The target is the chemotaxis protein CheW from Thermodesulfobacteriota.

Target sequence: MSSADIMAMHQYLTFTLGDELFALDIGWVKEILDNTNITRIPRMPDFIRGVINVREKAIPVIDLRLKFGMSGTVFTTNTCIIIAEVRTEGDFILIGLLADSVQEVLELEQDRIDPPPRMGSAVDTRFLIGLGKLNERFVLILDIGRVFSNEELSTARNAGGMATENMETVVSASACP

Starting minibinder sequence: SRAVLQRLIKIFVRIAADPDGFDIEEARRLLRDAERQARLSRGRQRASHQAMARRTRELLAAQ

The predicted pose of the binder on its target:
């Protein structure tokens, strides 16, 4: 049984943003990092917190709380960065998603998934696959392919490129306060 | 504790995404820690550690 076969078993990574429980299909997730130093990139949308260096790749870090209209992430020892691979226009981009904590990996059957809620959702229902029913609570199941527009993904990709340029050109720019 | 559980989740995801790029001895060590924490915990905390330990054992066995 390959790792791909295991991922096809509809497993979900659950994580928190504030008081809300979210889930991602684990097949989108490439790794989960502890909170680490995020290099800020100027003149980016607020939800792009900056970039991190992972094995010599500059990966844009997205503050999902800000994307969803919540107050921004406050970093704690539980804070994680979920590295996800998202398809855009025939290519793939790695993005880091800030989460307040990761909770568990679970299998969720289709009969436990209701349509997205019509009212009272903390998140735009276009971003949701549905509402998962757990014994003691509900989970908002994200469709990570719908959370970001192609324009937003292009902006995030550019953050990585600007991180490299800023390192090379910051000395020149600092002569103009 | 939660720190051990989160490390197990991170190892599980890393192995699932890239089986050749993980540290198998670290995974085994964290599995032993999670099983120990499960024996010391009760209720939901115990159940969470046991579930993740089971999933990790299954994934490692598939190697």
């Amino acid at each position: 049984m390959s790792s791909a076969d295991i991922m096809a078993m509809h497993q979900y990574l659950t994580f928190t943003l504030g008081d809300e429980l979210f889930a991602l299909d684990i097949g989108w997730v490439k790794e989960i990092l502890d909170n680490t130093n995020i290099t800020r990139i100027p003149r980016m949308p607020d939800f792009i917190r900056g970039v991190i260096n992972v094995r010599e790749k500059a990966i844009p870090v997205i503050d999902l709380r800000l994307k969803f209209g919540m107050s921004g992430t406050v970093f704690t020892t539980n804070t994680c960065i979920i590295i996800a691979e998202v398809r855009t226009e025939g290519d793939f981009i790695l993005i880091g998603l800030l989460a307040d904590s990761v909770q568990e990996v679970l299998e969720l059957e289709q009969d436990r998934i209701d349509p997205p809620p019509r009212m009272g959702s903390a998140v735009d229902t276009r971003f949701l696959i549905g509402l998962g029913k757990l014994n003691e609570r509900f989970v908002l199941i994200l469709d990570i392919g719908r959370v970001f527009s192609n324009e937003e993904l292009s902006t995030a990709r550019n953050a990585g490129g600007m991180a490299t340029e800023n390192m090379e050109t910051v000395v020149s720019a600092s002569a103009c306060p | 504790s939660r720190a051990v559980l989160q490390r197990l989740i991170k190892i599980f995801v890393r192995i699932a995404a890239d089986p050749d790029g993980f540290d198998i001895e670290e995974a085994r060590r964290l599995l032993r820690d999670a099983e120990r924490q499960a024996r010391l915990s009760r209720g939901r905390q115990r159940a969470s550690h046991q579930a993740m330990a089971r999933r990790t054992r299954e994934l490692l066995a598939a190697q």

All structures and binding effects described here are computational predictions, not experimental measurements.

The first mutant carries Arg55→Val, in the binder's third helix. The arginine rests against the target's Val105 and Leu106 and hydrogen-bonds to the Val105 backbone. When this substitution is introduced into the baseline (the best design so far, initially the starting sequence), predicted binding is greatly weakened. The mutant cannot be placed reliably on the target. Valine's side chain is short, cannot hydrogen-bond and suits helices poorly, any of which could contribute.

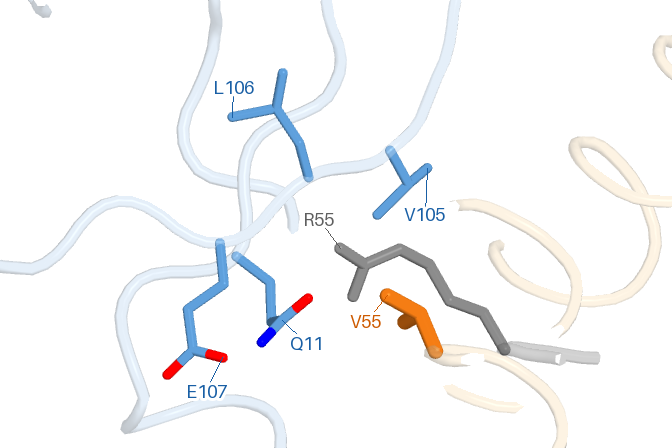
Arg55→Val near the target's Val105 and Leu106, with the old side chain in gray, the new one in orange and target residues in blue. Throughout, dashed lines are the polar contacts of just the one model drawn; the text counts only contacts that most of the models share.

Val13→Ser changes a first-helix residue that nestles among the target's Ile26, Val29, Glu31 and Ile32. What it produces is much weaker predicted binding, with no dependable bound structure. A small polar serine probably leaves this largely hydrophobic patch poorly covered.

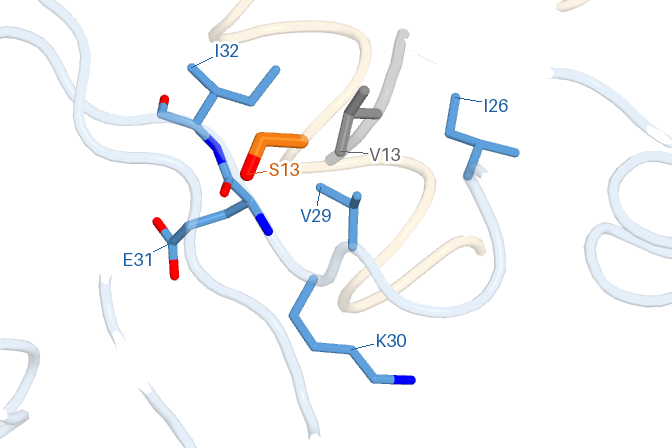
Val13→Ser, overlaid on the earlier pose, among the target's Ile26, Val29, Glu31 and Ile32.

Ile15→Val shortens a first-helix residue that has no lasting contact with CheW. The binder bearing it is predicted to perform like the baseline, and the substitution is not kept. The valine just grazes the target's Met7, while the binder's Arg2 settles against the target's Asn78. A conservative change at the interface's margin apparently matters little.

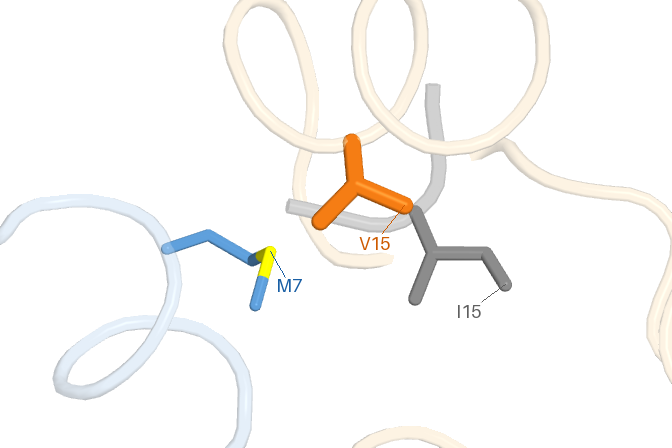
Ile15→Val beside the target's Met7, with the old binder overlaid on the new pose.

The next mutant combines Phe12→Tyr, Val13→Phe and Ala17→Lys, all in the first helix. On the target, Phe12 touches Ile26 and Val105, Val13 covers the patch around Val29, and Ala17 lies against Lys30. When these substitutions enter the baseline, predicted binding is weakened, and the binder's placement becomes uncertain. Phenylalanine may crowd the valine's site, and the new lysine may repel the target's Lys30, but their effects cannot be separated.

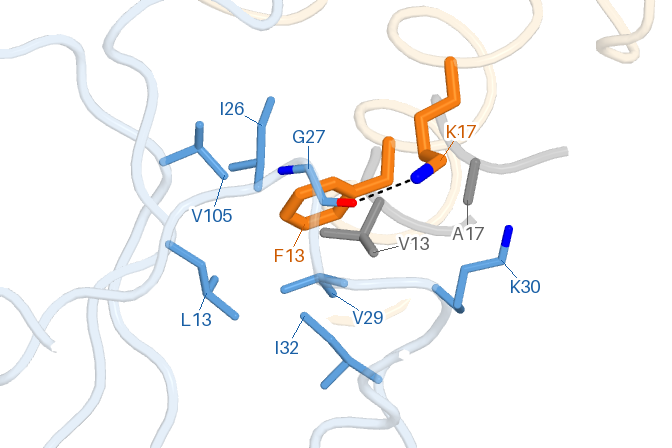
Val13→Phe and Ala17→Lys near the target's Ile26, Val29, Lys30 and Ile32.

Arg44→Asn replaces a third-helix residue that forms a salt bridge with the target's Glu136. What it produces is essentially unaltered predicted binding, so the baseline stays. The asparagine makes no steady contact. Elsewhere, the binder's Arg55 pairs with the target's Glu107 and Ala16 replaces Phe12 against the target's Ile26, while Gln6 leaves the target's Val102. The original salt bridge seems dispensable, perhaps because these shifts compensate.

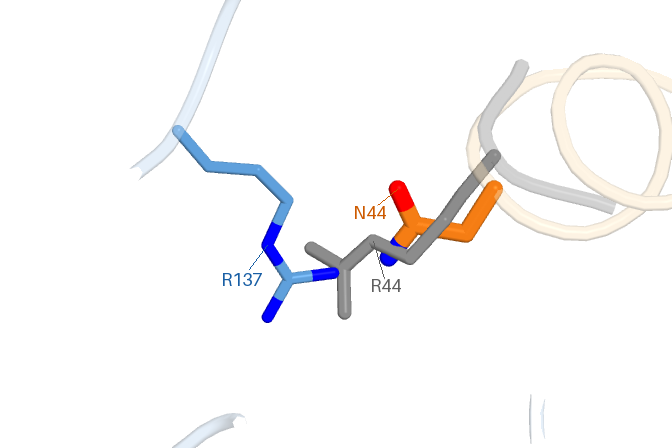
Arg44→Asn near the target's Arg137, with the old binder overlaid on the new pose.

Arg2→Glu, Lys10→Val and Ala17→Val come together in the first helix. Arg2 only brushes the target's Asn78 and Gln103, Lys10 lies along its Ile32 and forms a salt bridge with its Asp34, and Ala17 meets its Lys30. The binder bearing all three underperforms the baseline in the prediction, and no reliable pose emerges. Losing the lysine's charge pairing is a plausible cause, as is adding β-branched valines to a helix, but neither is tested alone.

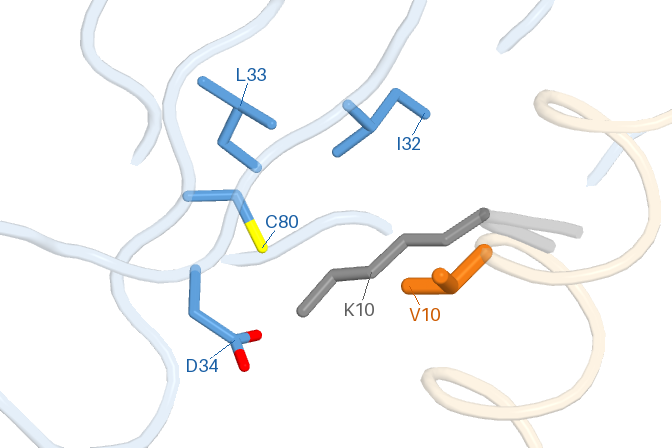
Lys10→Val, overlaid on the earlier pose, near the target's Ile32 and Asp34.

Arg14→Glu reverses the charge of a first-helix residue resting on the target's Glu31. When it is introduced, predicted binding is left essentially unchanged, and the baseline stands. The glutamate has no lasting partner, and the binder's Gln6, Phe12 and Ala17 each lose a contact, while its Arg2 gains a hydrogen bond to the target's Asn78. Positive charge at position 14 appears unnecessary in this design.

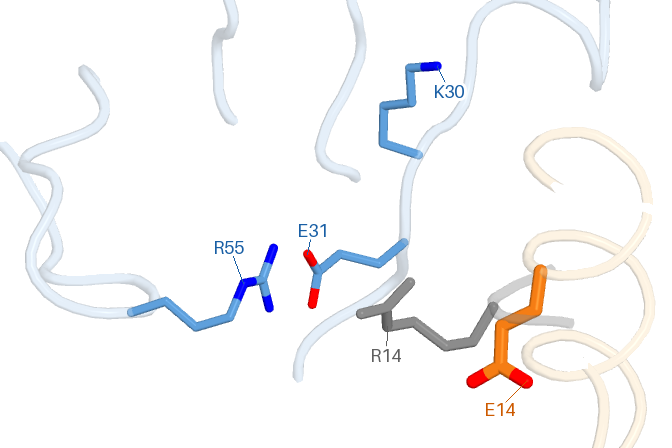
Arg14→Glu near the target's Lys30, Glu31 and Arg55.

Gln6→Tyr alters a first-helix residue that leans on the target's Val102. What it produces is much tighter predicted binding, and this mutant becomes the baseline. Tyrosine keeps the Val102 contact, extends over the target's Ile32 and hydrogen-bonds to its Asp34. The likely explanation is that both parts of the side chain find suitable partners: the ring covers hydrophobic strand residues, and the hydroxyl meets the carboxylate beside them.

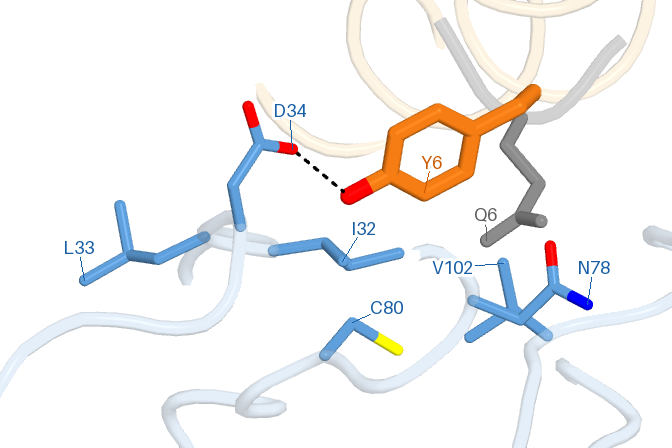
Gln6→Tyr among the target's Ile32, Asp34, Cys80 and Val102.

The next mutant adds Val4→Thr, Phe12→Tyr and Gln50→Glu. Val4 in the first helix and Gln50 in the third make no steady target contact, whereas Phe12 now touches the target's Gln11, Ile26 and Val105. The binder bearing these substitutions is predicted to outperform the baseline, and all three are carried forward. Tyr12 retains the hydrophobic contacts and hydrogen-bonds to Gln11, while Thr4 and Glu50 stay clear of CheW. That bond is an attractive explanation, but tyrosine is never tested alone here, and it also appeared in an earlier combination that fared worse.

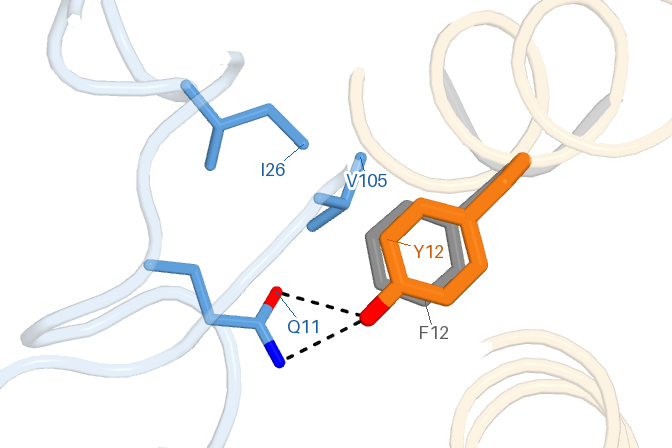
Phe12→Tyr beside the target's Gln11, Ile26 and Val105.

Ser41→Ala changes a binder loop residue that has no lasting contact with the target. When it is introduced, predicted binding is weakened, so serine stays. Alanine makes no contact either, leaving the result unexplained by the interface. The serine might help shape the loop leading into the third helix.

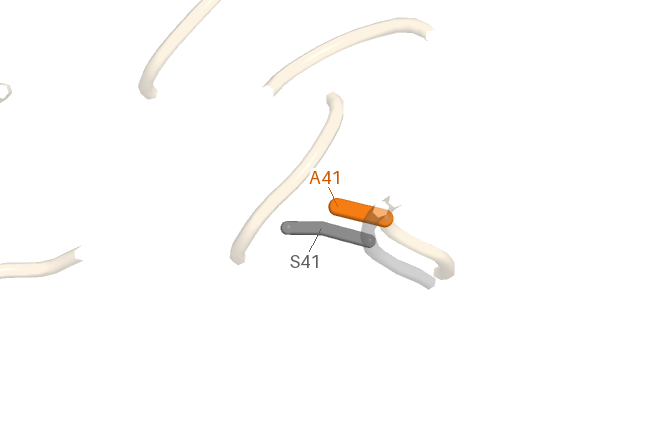
Ser41→Ala, with no target residue close enough to be drawn.

Ala3→Arg puts a long, charged side chain early in the first helix, where alanine has no steady target partner. What it produces is essentially unaltered predicted binding, and it is not adopted. The arginine only skims the target's Asp34. Bringing opposite charges loosely together on an exposed surface probably gains little.

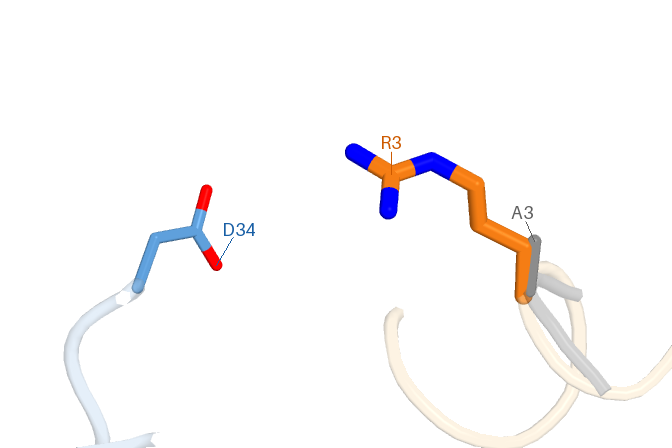
Ala3→Arg near the target's Asp34.

Lys10→Trp in the first helix is combined with Glu58→Leu and Leu59→Trp in the third. Lys10 engages the target's Ile32 and Asp34, Glu58 grazes its Met7, and Leu59 touches its Ala4. The binder bearing this set is predicted to underperform the baseline by a wide margin. Trp10 lies on Ile32 and hydrogen-bonds to its backbone, but the salt bridge is gone, and neither Leu58 nor Trp59 holds a contact. The whole binder shifts, gaining hydrogen bonds to the backbone of the target's Val102 and Val105 while its Tyr6 loses both Ile32 and Asp34. Disrupting that tyrosine site may outweigh the new bonds, though no single substitution can be blamed.

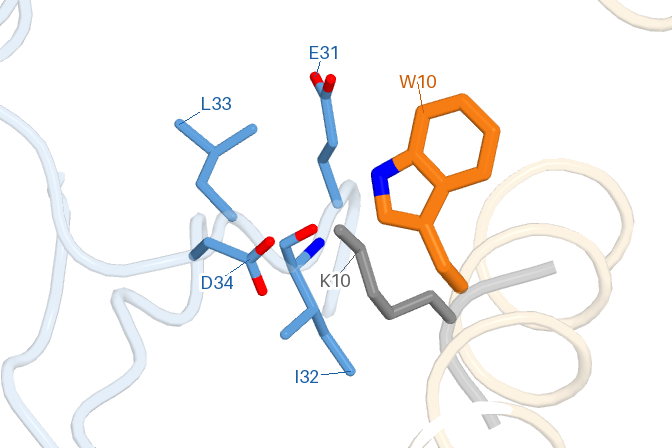
Lys10→Trp near the target's Glu31, Ile32, Leu33 and Asp34.

Ala17→Gln enlarges the first-helix residue that sits against the target's Lys30. When it enters the baseline, predicted binding is greatly weakened. The glutamine hydrogen-bonds to the backbone of the target's Ile26 and Val29, but the binder's Val13 loses its hold on the target's Glu31 and Ile32. A larger side chain may prop the helix away from the surface, which would also fit the poorer results of the combinations with lysine or valine here.

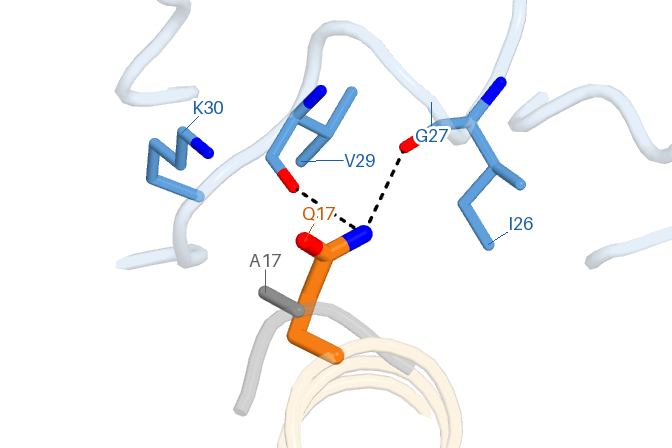
Ala17→Gln beside the target's Ile26, Gly27, Val29 and Lys30.

Ile9→Leu and Ala16→Gln in the first helix come with Glu58→Met in the third. Ile9 rests on the target's Val102 and Glu104, Ala16 has no steady contact in this baseline, and Glu58 brushes the target's Met7. What the combination produces is weaker predicted binding. Leu9 keeps the old partners and adds the target's Leu13 and Ile32, Gln16 reaches its Ile26, and Met58 finds no partner. These contacts do not explain the loss, a reminder that touching more residues need not mean a better fit.

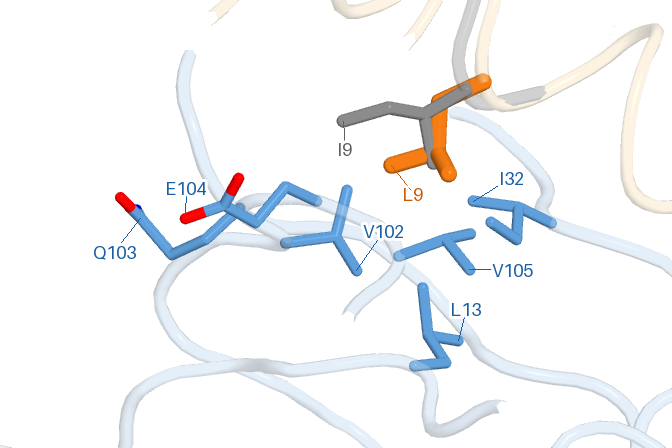
Ile9→Leu among the target's Leu13, Ile32, Val102 and Glu104.

Arg14→Ile revisits a first-helix arginine that now rests on the target's Glu31 and forms a salt bridge with it, while also lying near the target's like-charged Arg55. The binder bearing isoleucine is predicted to fall far short of the baseline and has no trustworthy bound pose. Because glutamate was tolerated here, albeit in an earlier baseline, the lost salt bridge may not be the whole reason. A branched hydrophobic residue probably suits these charged surroundings less well than a flexible polar one.

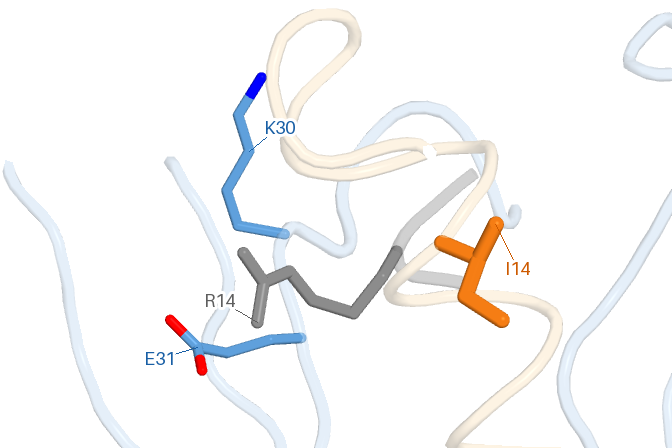
Arg14→Ile, overlaid on the earlier pose, near the target's Lys30 and Glu31.

Arg2→Thr replaces a residue at the start of the first helix that only just reaches the target's Gln103. When it is introduced, predicted binding is left essentially unchanged, and arginine is retained. Threonine makes no lasting contact, suggesting that the arginine's glancing touch contributes little.

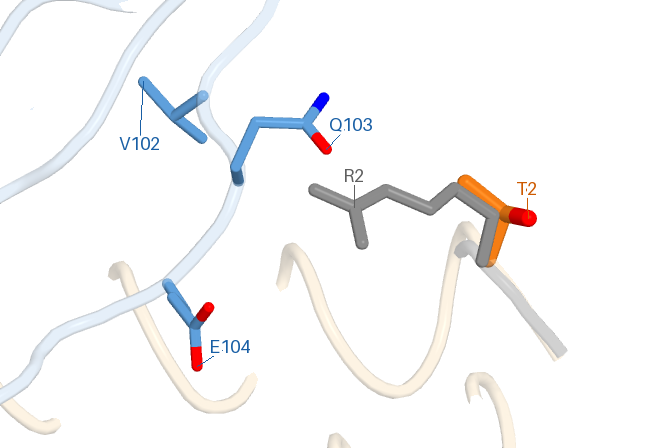
Arg2→Thr near the target's Val102, Gln103 and Glu104.

Ala34→Leu lies in the binder's second helix, where alanine has no steady contact with CheW. What it produces is tighter predicted binding, and it is carried forward. Leucine does not touch the target either, yet the interface adjusts. The binder's Ile9 reaches the target's Val105, its Ser48 takes over from its Arg55 in hydrogen-bonding to the Val105 backbone, and its Ala51 forms a backbone hydrogen bond with the target's Gln11. The leucine may act indirectly, by changing how the binder's helices pack together.

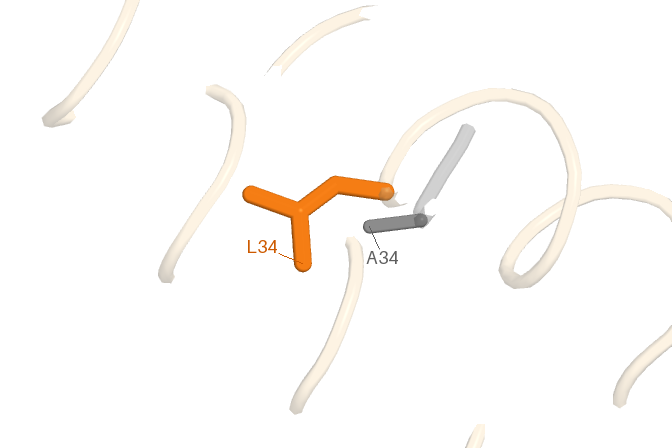
Ala34→Leu, with the old binder overlaid on the new pose and no target residue close enough to be drawn.

This mutant is the best design overall, with a confidently modelled interface and far better predicted binding than the start. It carries Val4→Thr, Gln6→Tyr, Phe12→Tyr, Ala34→Leu and Gln50→Glu.

Final sequence: SRATLYRLIKIYVRIAADPDGFDIEEARRLLRDLERQARLSRGRQRASHEAMARRTRELLAAQ

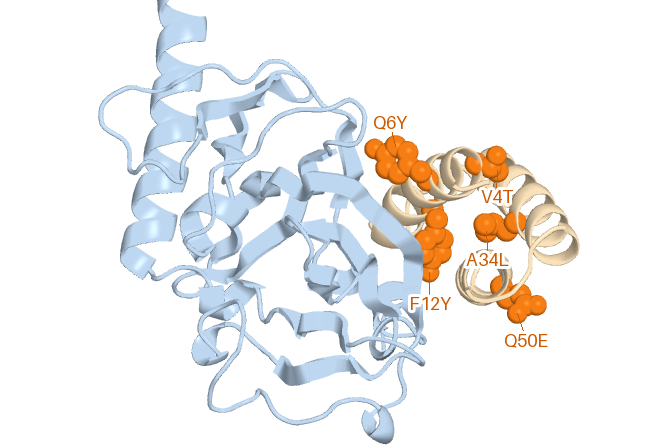
The final complex, with the target in pale blue, the binder in pale orange and side chains that differ from the start as orange spheres.

The predictions favor a binder whose first helix covers CheW's hydrophobic strand residues and meets the polar groups around them. Tyrosine at binder position 6 gives the clearest gain, and in the final model it covers the target's Ile32, Cys80 and Val102 while hydrogen-bonding to Asp34. Position 13 favors a compact hydrophobic residue against the target's Ile26, Val29 and Ile32, and position 17 a small one beside its Lys30. With less direct evidence, the predictions support isoleucine at 9 against Val102 and Val105, lysine at 10 paired with Asp34, and an aromatic residue at 12 over Ile26 and Val105, where tyrosine also bonds to Gln11.

The binder's third helix supplies Met52 against the target's Val105 and a hydrogen bond to that residue's backbone, first from Arg55 and finally from Ser48. Its Arg44 and Arg54 end up paired with the target's Glu104 and Glu107, although Arg44 was replaceable in the starting design. Away from the interface, the predictions favor leucine at binder position 34 and serine at 41. They argue against serine at 13, extra bulk at 17, isoleucine in place of a polar residue at 14 and, at least in the starting design, valine at 55. Above all, they disfavor changes that buy new hydrogen bonds by pulling the binder's Tyr6 or Val13 off the target's Ile32.